# Designing a minibinder against a PD-(D/E)XK endonuclease-like protein

The surface this binder covers joins two stretches that lie far apart in the target's sequence, where loops and helices present a mix of aromatic, aliphatic and charged side chains. The target is a PD-(D/E)XK endonuclease-like domain-containing protein from Fusobacteriaceae, and the minibinder has 72 residues.

Target sequence: MRDVRKDKNFLYTQSSIVTFMQCPLKFRYRYFDGLYGSDDETLKGSFEKGNKFHLLAERYFKEIDTDVNYIKEKELKELFEKLKEKYPIEANCRYFSEYEIRENAEKIRLMARYDLIILKPNGRVQIVDFKTNKRKISKKSIEESLQTKIYLYLLKENYKSVFENIRKIKNIEMIYYQTEYSEENFTVKYDDELHEKNKSFLSETIENIEVFNFDEYEKKEVNHCKVCEFKNFCWKNKKSVDDTLYL

Starting binder: PSDLERRVLAVFRRQLASPRPTRVNVDDAVEALDIADRIPPAERAAFLAALRARYGGDIALRLLIDILEYLN

Here is the predicted structure of the unmutated complex.
């Protein structure tokens, strides 16, 4: 059993932080013990329309030749055509599709994979995240989401290494492109004040995980237990007298 | 091997065919624990030692053996 917090190469993600916030034991089972269940997002391999859309978008912005006539699903073809109308490839823009940003600093060890980053010639930067859900996304949930904080923070903190030879950018904004509601995108603007707030929040959030004492944590039934993929494992073996390996 | 031991071995063989060679399916872990708990303690210790000798080099199977040895 391995405490990944002591692995210098381990980087937190939105998924791992959310897992810990749901339950520290779920985080331990998944990331220390290597257990997986039916709800593990990193291991869901089913091919869905949303996954196909993300693949088409990636190829488009990487300028890999994609013949739209080979798209057999009419709905998917229409969504992809709308995307191309909204985001035509422009020669004076730079596109970073399915792009990973990593930060391994003393207080913040994070990574995120971006659907799309667009650097415009005027120094404006857009993060575009594709949402393929049929249900309309609420503005409040987006503005308060951990994903929004991580994406904006990581890019703002690291843009000089992402945009080679760029000394200063004008601004960064996060755009949630809803494929089913493409005219009603949500934009989150990002300034230096919000950046410092997000840096402090993320640093404190990670520190709370780093210092968490799994040996002193007493298992409790919480609302998440009703849907937890590890519940049968968790509640089968009670905590032993001195057992840091199997909790 | 006994019937219970053969049933634990079936879980290990299923893990060898897994598309996730460094991870353990949690339902498989529970199944193996339930079966191993029914093996008499002296026979269980010898059986788990044999499993470690045979499979202890595999990352995922070593995790499963550790779970069985400690929780039983």
């Amino acid at each position: 059993m391995r405490d990944v917090r002591k692995d210098k190469n381990f980087l937190y993600t939105q998924s791992s932080i959310v897992t810990f916030m749901q339950c520290p034991l779920k985080f331990r089972y998944r990331y220390f013990d290597g257990l997986y269940g039916s709800d593990d997002e990193t291991l869901k391999g089913s091919f869905e329309k949303g996954n196909k859309f993300h693949l088409l978008a990636e190829r488009y912005f990487k300028e890999i030749d994609t013949d739209v006539n080979y798209i057999k699903e009419k709905e998917l073809k229409e969504l992809f055509e709308k995307l191309k109308e909204k985001y035509p490839i422009e020669a004076n823009c730079r596109y970073f599709s399915e792009y990973e940003i990593r930060e391994n600093a003393e207080k913040i060890r994070l990574m995120a994979r971006y659907d799309l980053i667009i650097l415009k010639p005027n120094g404006r930067v857009q993060i575009v995240d594709f949402k393929t859900n049929k249900r309309k996304i609420s503005k409040k949930s987006i503005e308060e989401s951990l994903q929004t904080k991580i994406y904006l923070y990581l890019l703002k903190e690291n843009y000089k290494s992402v945009f080679e030879n760029i000394r200063k950018i004008k601004n960064i904004e996060m755009i949630y492109y809803q494929t089913e509601y493409s005219e009603e995108n949500f934009t989150v603007k990002y300034d230096d004040e919000l950046h410092e707030k997000n840096k402090s929040f993320l640093s404190e959030t990670i520190e709370n995980i780093e210092v968490f004492n799994f040996d002193e944590y007493e298992k409790k039934e919480v609302n998440h237990c009703k849907v937890c993929e590890f519940k049968n494992f968790c509640w089968k073996n009670k905590k032993s007298v001195d057992d840091t390996l199997y909790l | 091997p006994s019937d219970l031991e053969r049933r634990v071995l079936a879980v290990f063989r299923r893990q060898l065919a897994s598309p996730r060679p460094t991870r353990v399916n949690v339902d498989d872990a529970v199944e193996a624990l339930d079966i191993a708990d029914r093996i008499p303690p002296a026979e269980r210790a010898a059986f788990l030692a044999a499993l470690r000798a045979r499979y202890g080099g595999d990352i995922a199977l070593r995790l499963l053996i550790d779970i069985l040895e400690y929780l039983n």

All structures and effects described here come from computation, not from experiment. Substitutions are always in the binder. Each mutant is built on and compared with the working design, the best sequence so far.

## 1. p.Tyr70Arg

Tyr70, in binder helix 4, has no lasting contact with the target. The mutant ranks far higher and becomes the working design. Arg70 forms a salt bridge with target Asp33, and binder Arg20 gains one with target Asp40. Charge pairing probably outweighs repulsion from the nearby target Arg28.

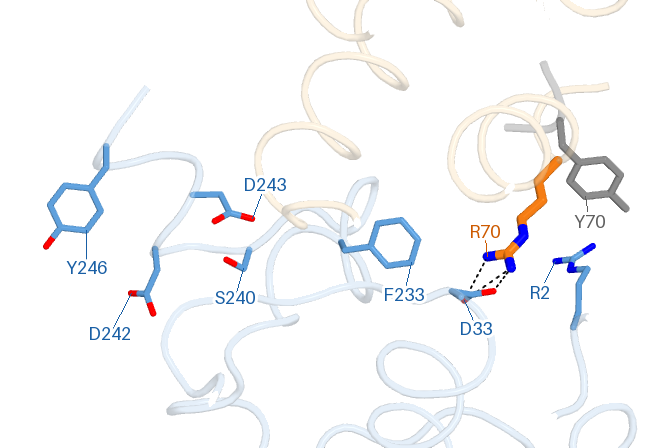
Position 70 with the old tyrosine in gray, the new arginine in orange and target residues, including Asp33 and Phe233, in blue. These views use one predicted model apiece and draw its polar contacts as dashes; some don't hold up in repeat predictions, and the text doesn't count them.

## 2. p.Arg20Tyr/p.Val26Leu

The binder's loop residue Arg20 touches target Tyr36, Asp40, Thr42 and Leu43, while Val26, in helix 2, rests against target Leu35, Tyr36, Phe230 and Phe233. Predicted affinity decreases, and the pair is dropped. Tyr20 retains only Tyr36, Leu26 shifts its packing from Tyr36 to target Gly37, and binder Ala29 loses Phe233. Either substitution could be responsible.

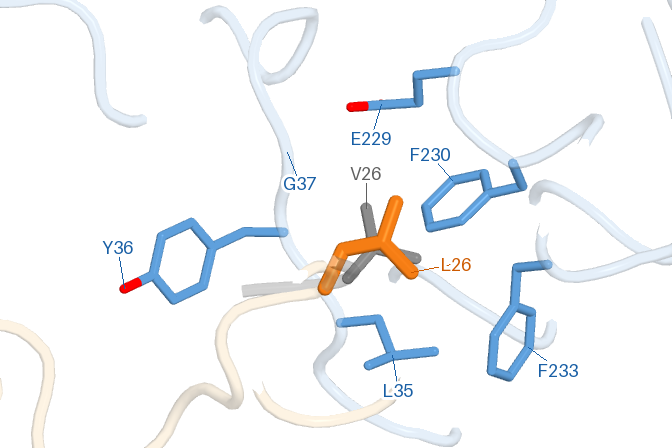
The p.Val26Leu substitution near target Tyr36, Phe230 and Phe233.

## 3. p.Ile39Met

Ile39 lies in a binder loop and does not consistently reach the target. The substitution is predicted to stabilize the complex and is carried forward. Met39 makes no steady contact either, so the interface does not explain the gain.

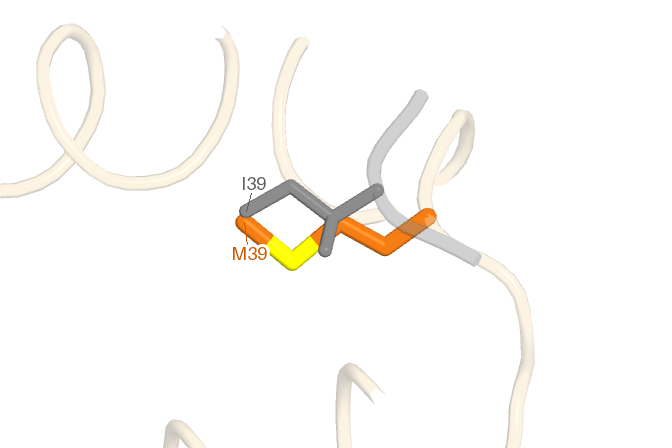
The p.Ile39Met substitution, with no target residue close enough to draw.

## 4. p.Asp37Glu/p.Leu61Pro

Asp37, in helix 2, only grazes target Lys236, and Leu61, in helix 4, has no regular target partner. Together the substitutions are predicted to strengthen binding, and both enter the working design. Glu37 forms a salt bridge with Lys236, while Pro61 stays off the interface. Glutamate's extra methylene plausibly supplies the reach, although neither change is tested alone.

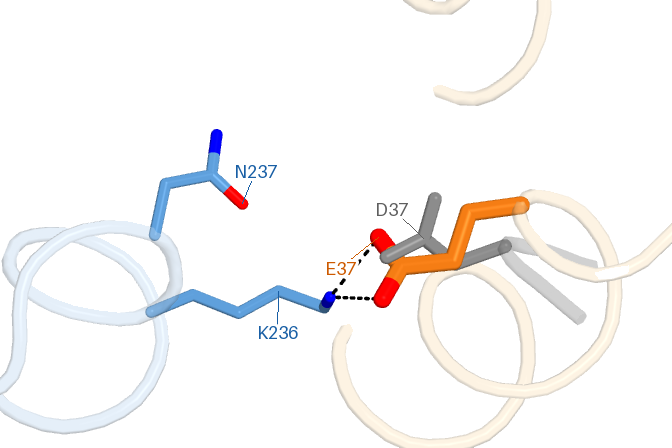
The p.Asp37Glu substitution beside target Lys236 and Asn237.

## 5. p.Val26Leu

Binder Val26 nestles among target Tyr36, Phe230 and Phe233. Leucine is predicted to be harmful, so valine stays. The backbone hydrogen bond to Tyr36 survives, but packing moves from that residue to target Leu35 and Gly37. Binder Ala29 again loses Phe233, and binder Arg20 loses its hydrogen bond to target Thr42. The larger side chain may keep helix 2 from seating closely.

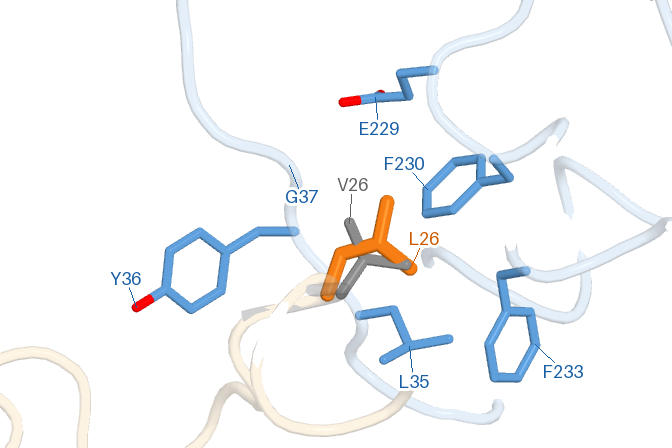
The p.Val26Leu substitution among target Leu35, Gly37, Phe230 and Phe233.

## 6. p.Arg23Lys

In the binder loop, Arg23 hydrogen-bonds to the backbone of target Gly34 and Leu35, lies against Gly34 and Tyr36, and pairs with target Asp40. The mutant ranks about the same and is not adopted. Lys23 keeps only the Tyr36 packing, which suggests that arginine's polar contacts add little net benefit.

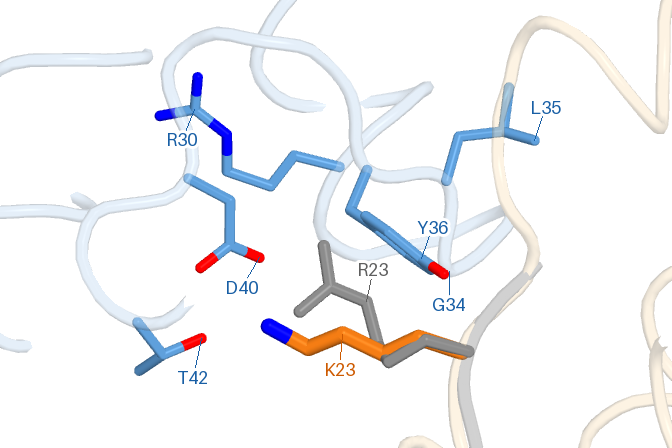
The p.Arg23Lys substitution with target Gly34, Leu35, Tyr36 and Asp40.

## 7. p.Arg20His

Binder Arg20 leans on target Tyr36 and Leu43 and hydrogen-bonds to target Thr42. Histidine is predicted to be harmless, but is not kept. It preserves the packing without the hydrogen bond, which therefore seems dispensable. Binder Arg23 also comes near the like-charged target Arg30.

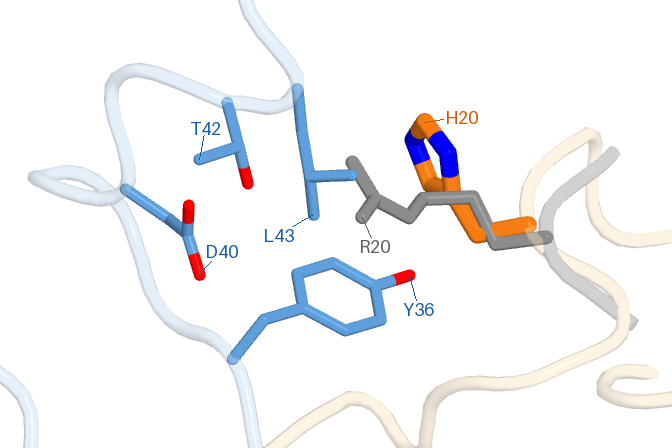
The p.Arg20His substitution near target Tyr36, Thr42 and Leu43.

## 8. p.Arg20Glu

This substitution reverses the charge where Arg20 meets target Tyr36, Thr42 and Leu43. Predicted affinity is essentially unchanged, and arginine remains. Glu20 touches only Tyr36, and binder Arg23 loses its hydrogen bonds and salt bridge. Such polar contacts may be worth little here because water competes for them.

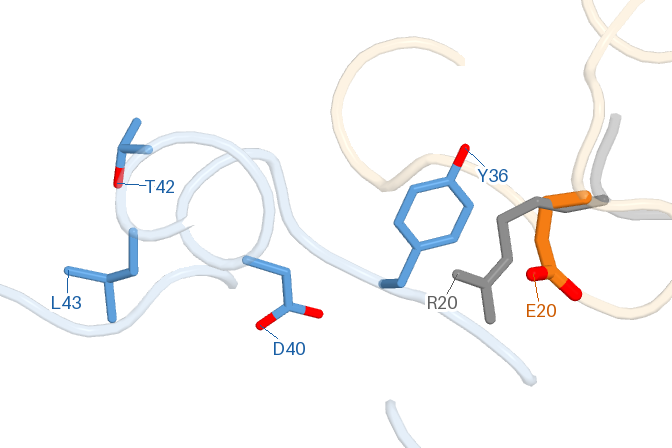
The p.Arg20Glu substitution near target Tyr36, Asp40 and Leu43.

## 9. p.Val24Glu/p.Leu33Gln

The binder's loop residue Val24 pairs its backbone with target Gly34 and Tyr36 and touches target Leu35. Leu33, in helix 2, lies against target Phe233 and Lys236. The mutant ranks far lower and is discarded. No reliable bound arrangement emerges, so its contacts cannot be read. Burying polar groups at hydrophobic contacts is a likely cost, but the blame cannot be divided.

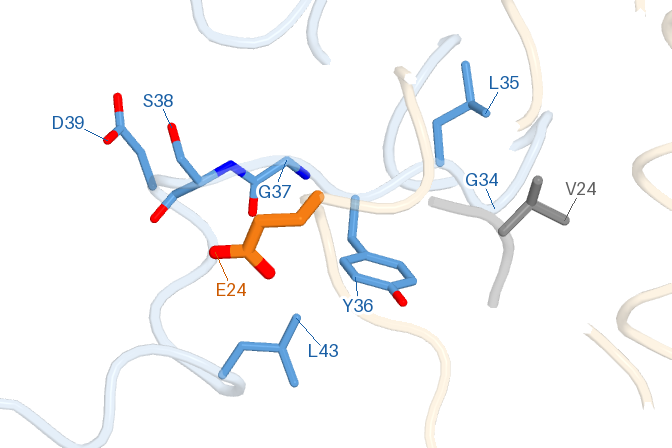
The p.Val24Glu substitution, superimposed on the working design's pose, near target Gly34, Leu35 and Tyr36.

## 10. p.Asp34Leu/p.Glu37Trp

Asp34 and Glu37, in binder helix 2, both form salt bridges with target Lys236. Replacing them is predicted to destabilize the complex, so the acids stay. Leu34 and Trp37 touch target Val241 instead, and this hydrophobic contact apparently fails to repay the lost charge pairing.

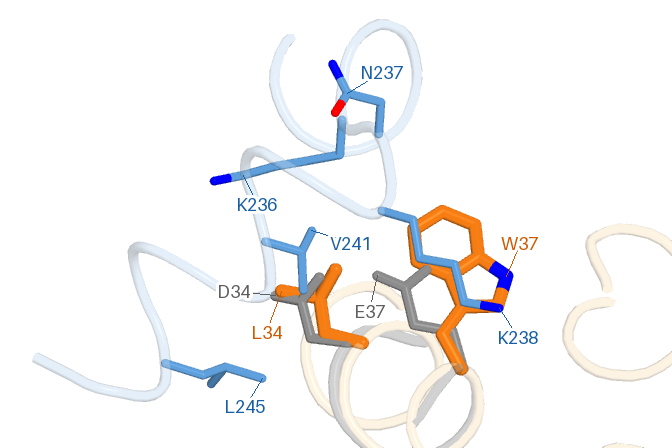
The p.Asp34Leu/p.Glu37Trp substitutions near target Lys236 and Val241, with the old binder superimposed on the new pose.

## 11. p.Val24Met

The side chain of binder Val24 sits on target Leu35. Methionine is predicted to weaken binding and is rejected. Met24 retains that packing and the backbone pairing, while binder Arg20 loses target Leu43. The contacts explain little, but β-branched valine may better support an extended backbone.

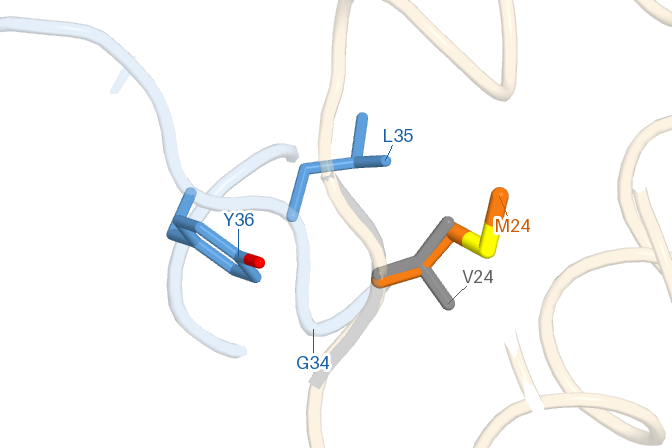
The p.Val24Met substitution against target Gly34, Leu35 and Tyr36.

## 12. p.Ile67Tyr

Ile67, in helix 4, contacts target Leu35 and Phe233. Predicted affinity decreases sharply, and isoleucine is retained. Tyr67 keeps those partners and hydrogen-bonds to target Asp33, but binder Arg70 loses its salt bridge to that aspartate. The bulky ring seems to displace a more valuable interaction than it creates.

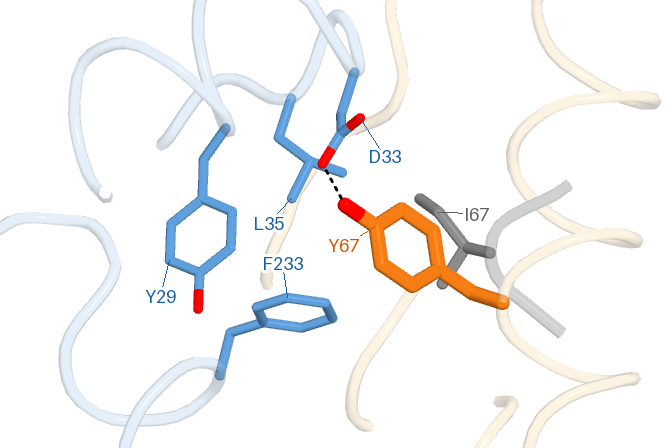
The p.Ile67Tyr substitution with target Asp33, Leu35 and Phe233.

## 13. p.Ala50Glu

Ala50 sits in helix 3, away from the target. The substitution is predicted to be neutral and is left out. Binder Arg20 slips off target Leu43, but Glu50 gains no partner, as expected outside the interface.

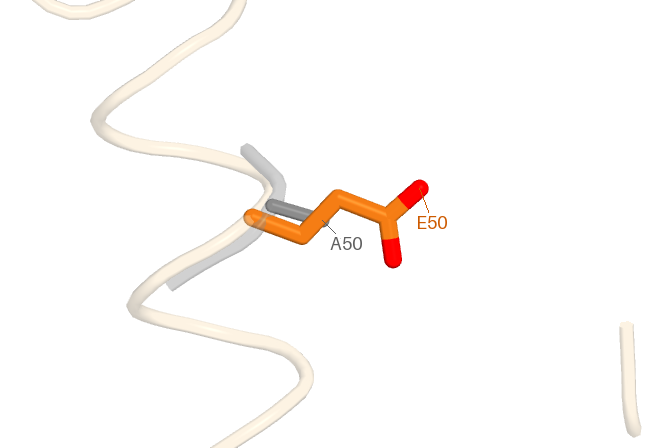
The p.Ala50Glu substitution, with no target residue within drawing range.

## 14. p.Leu63His

Leu63, in helix 4, rests on target Asp33. The mutant ranks about level with the working design, which stands. His63 still touches Asp33, hydrogen-bonds to its backbone and reaches target Gly34, while binder Arg20 loses target Leu43. The cost of stripping water from histidine may offset the new contacts.

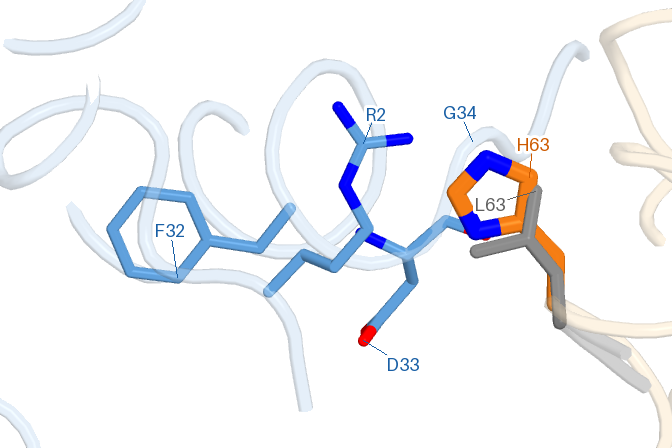
The p.Leu63His substitution beside target Phe32, Asp33 and Gly34.

## 15. p.Arg20Met

An uncharged chain replaces Arg20 next to target Tyr36, Thr42 and Leu43. Predicted binding hardly changes, and the working design stays as it is. Met20 contacts only Tyr36, further suggesting that this position needs neither a charge nor a hydrogen bond.

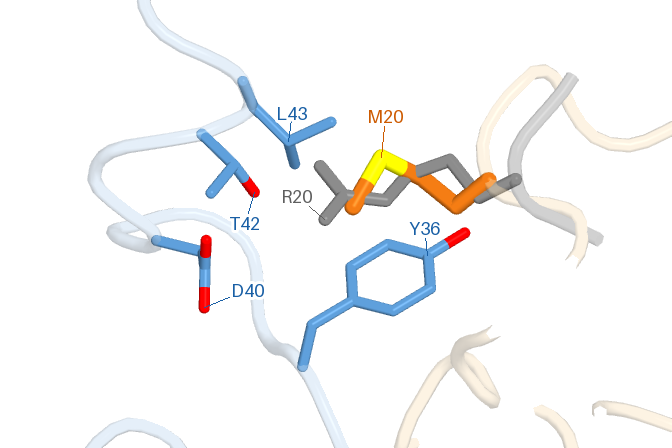
The p.Arg20Met substitution near target Tyr36, Thr42 and Leu43.

## 16. p.Arg20Met/p.Arg23Pro

Both binder arginines lie against target Tyr36, and Arg23 also bonds to target Gly34, Leu35 and Asp40. The pair is predicted to weaken binding greatly and is dropped. Met20 touches only target Leu43, Pro23 keeps the packing but none of the polar contacts, and binder Asp27 gains a hydrogen bond to target Ser38.

Because p.Arg20Met alone is tolerated, suspicion falls on proline. Lysine loses the same polar contacts without penalty, so the likelier cause is proline's constraint on the backbone beside binder Val24.

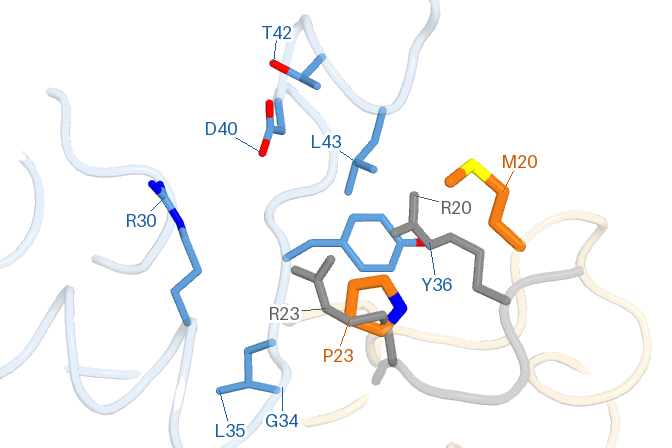
The p.Arg20Met/p.Arg23Pro substitutions along target Gly34, Tyr36, Asp40 and Leu43.

## 17. p.Asn25Asp/p.Ile67Arg

Asn25, in the binder loop, touches target Tyr36, and Ile67 covers target Leu35 and Phe233. This mutant is predicted to destabilize the complex severely and is not kept. Asp25 retains Tyr36. Arg67 leaves Leu35 and takes over the salt bridge to target Asp33 from binder Arg70. The parallel with p.Ile67Tyr points to position 67, although Asp25 may contribute.

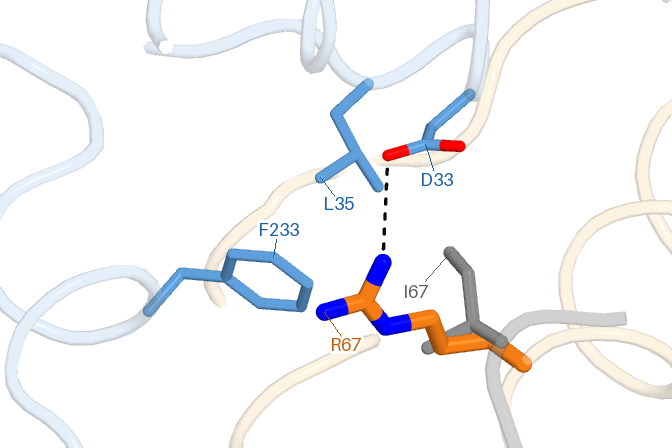
The p.Ile67Arg substitution with target Asp33, Leu35 and Phe233.

## What this target wants from a binder

The best design overall is mutant 4, carrying p.Asp37Glu/p.Ile39Met/p.Leu61Pro/p.Tyr70Arg. It ranks far higher than the start, and its interface is predicted with confidence.

Final binder: PSDLERRVLAVFRRQLASPRPTRVNVDDAVEALDIAERMPPAERAAFLAALRARYGGDIAPRLLIDILERLN

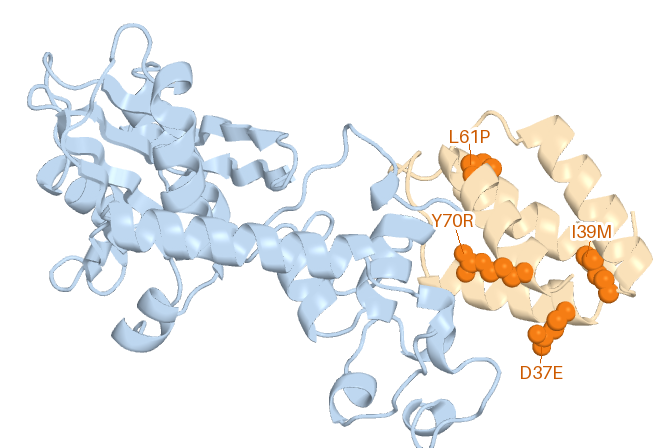
The final complex, with the target pale blue, the binder pale orange and side chains that differ from the start as orange spheres.

The predictions favor a binder loop that pairs its backbone with target Gly34 and Tyr36, with compact valines at binder positions 24 and 26. Nonpolar binder residues Ala29, Val30, Leu33 and Ile67 complete the cover over target Leu35 and Phe233. Around this core, they favor complementary charges: arginine at position 70 for target Asp33, and acids at 34 and 37 for target Lys236. Binder Met39 is predicted to help for reasons unclear, and Pro61's own effect is unknown.

Binder positions 20, 50 and 63 tolerate the single substitutions tried, and 23 accepts lysine. The predictions argue against larger side chains at 24 or 26, proline at 23, polar residues at 24 and 33 together, and hydrophobic replacement of both acids. They also disfavor a bulky or charged residue at 67 that competes with binder Arg70 for target Asp33.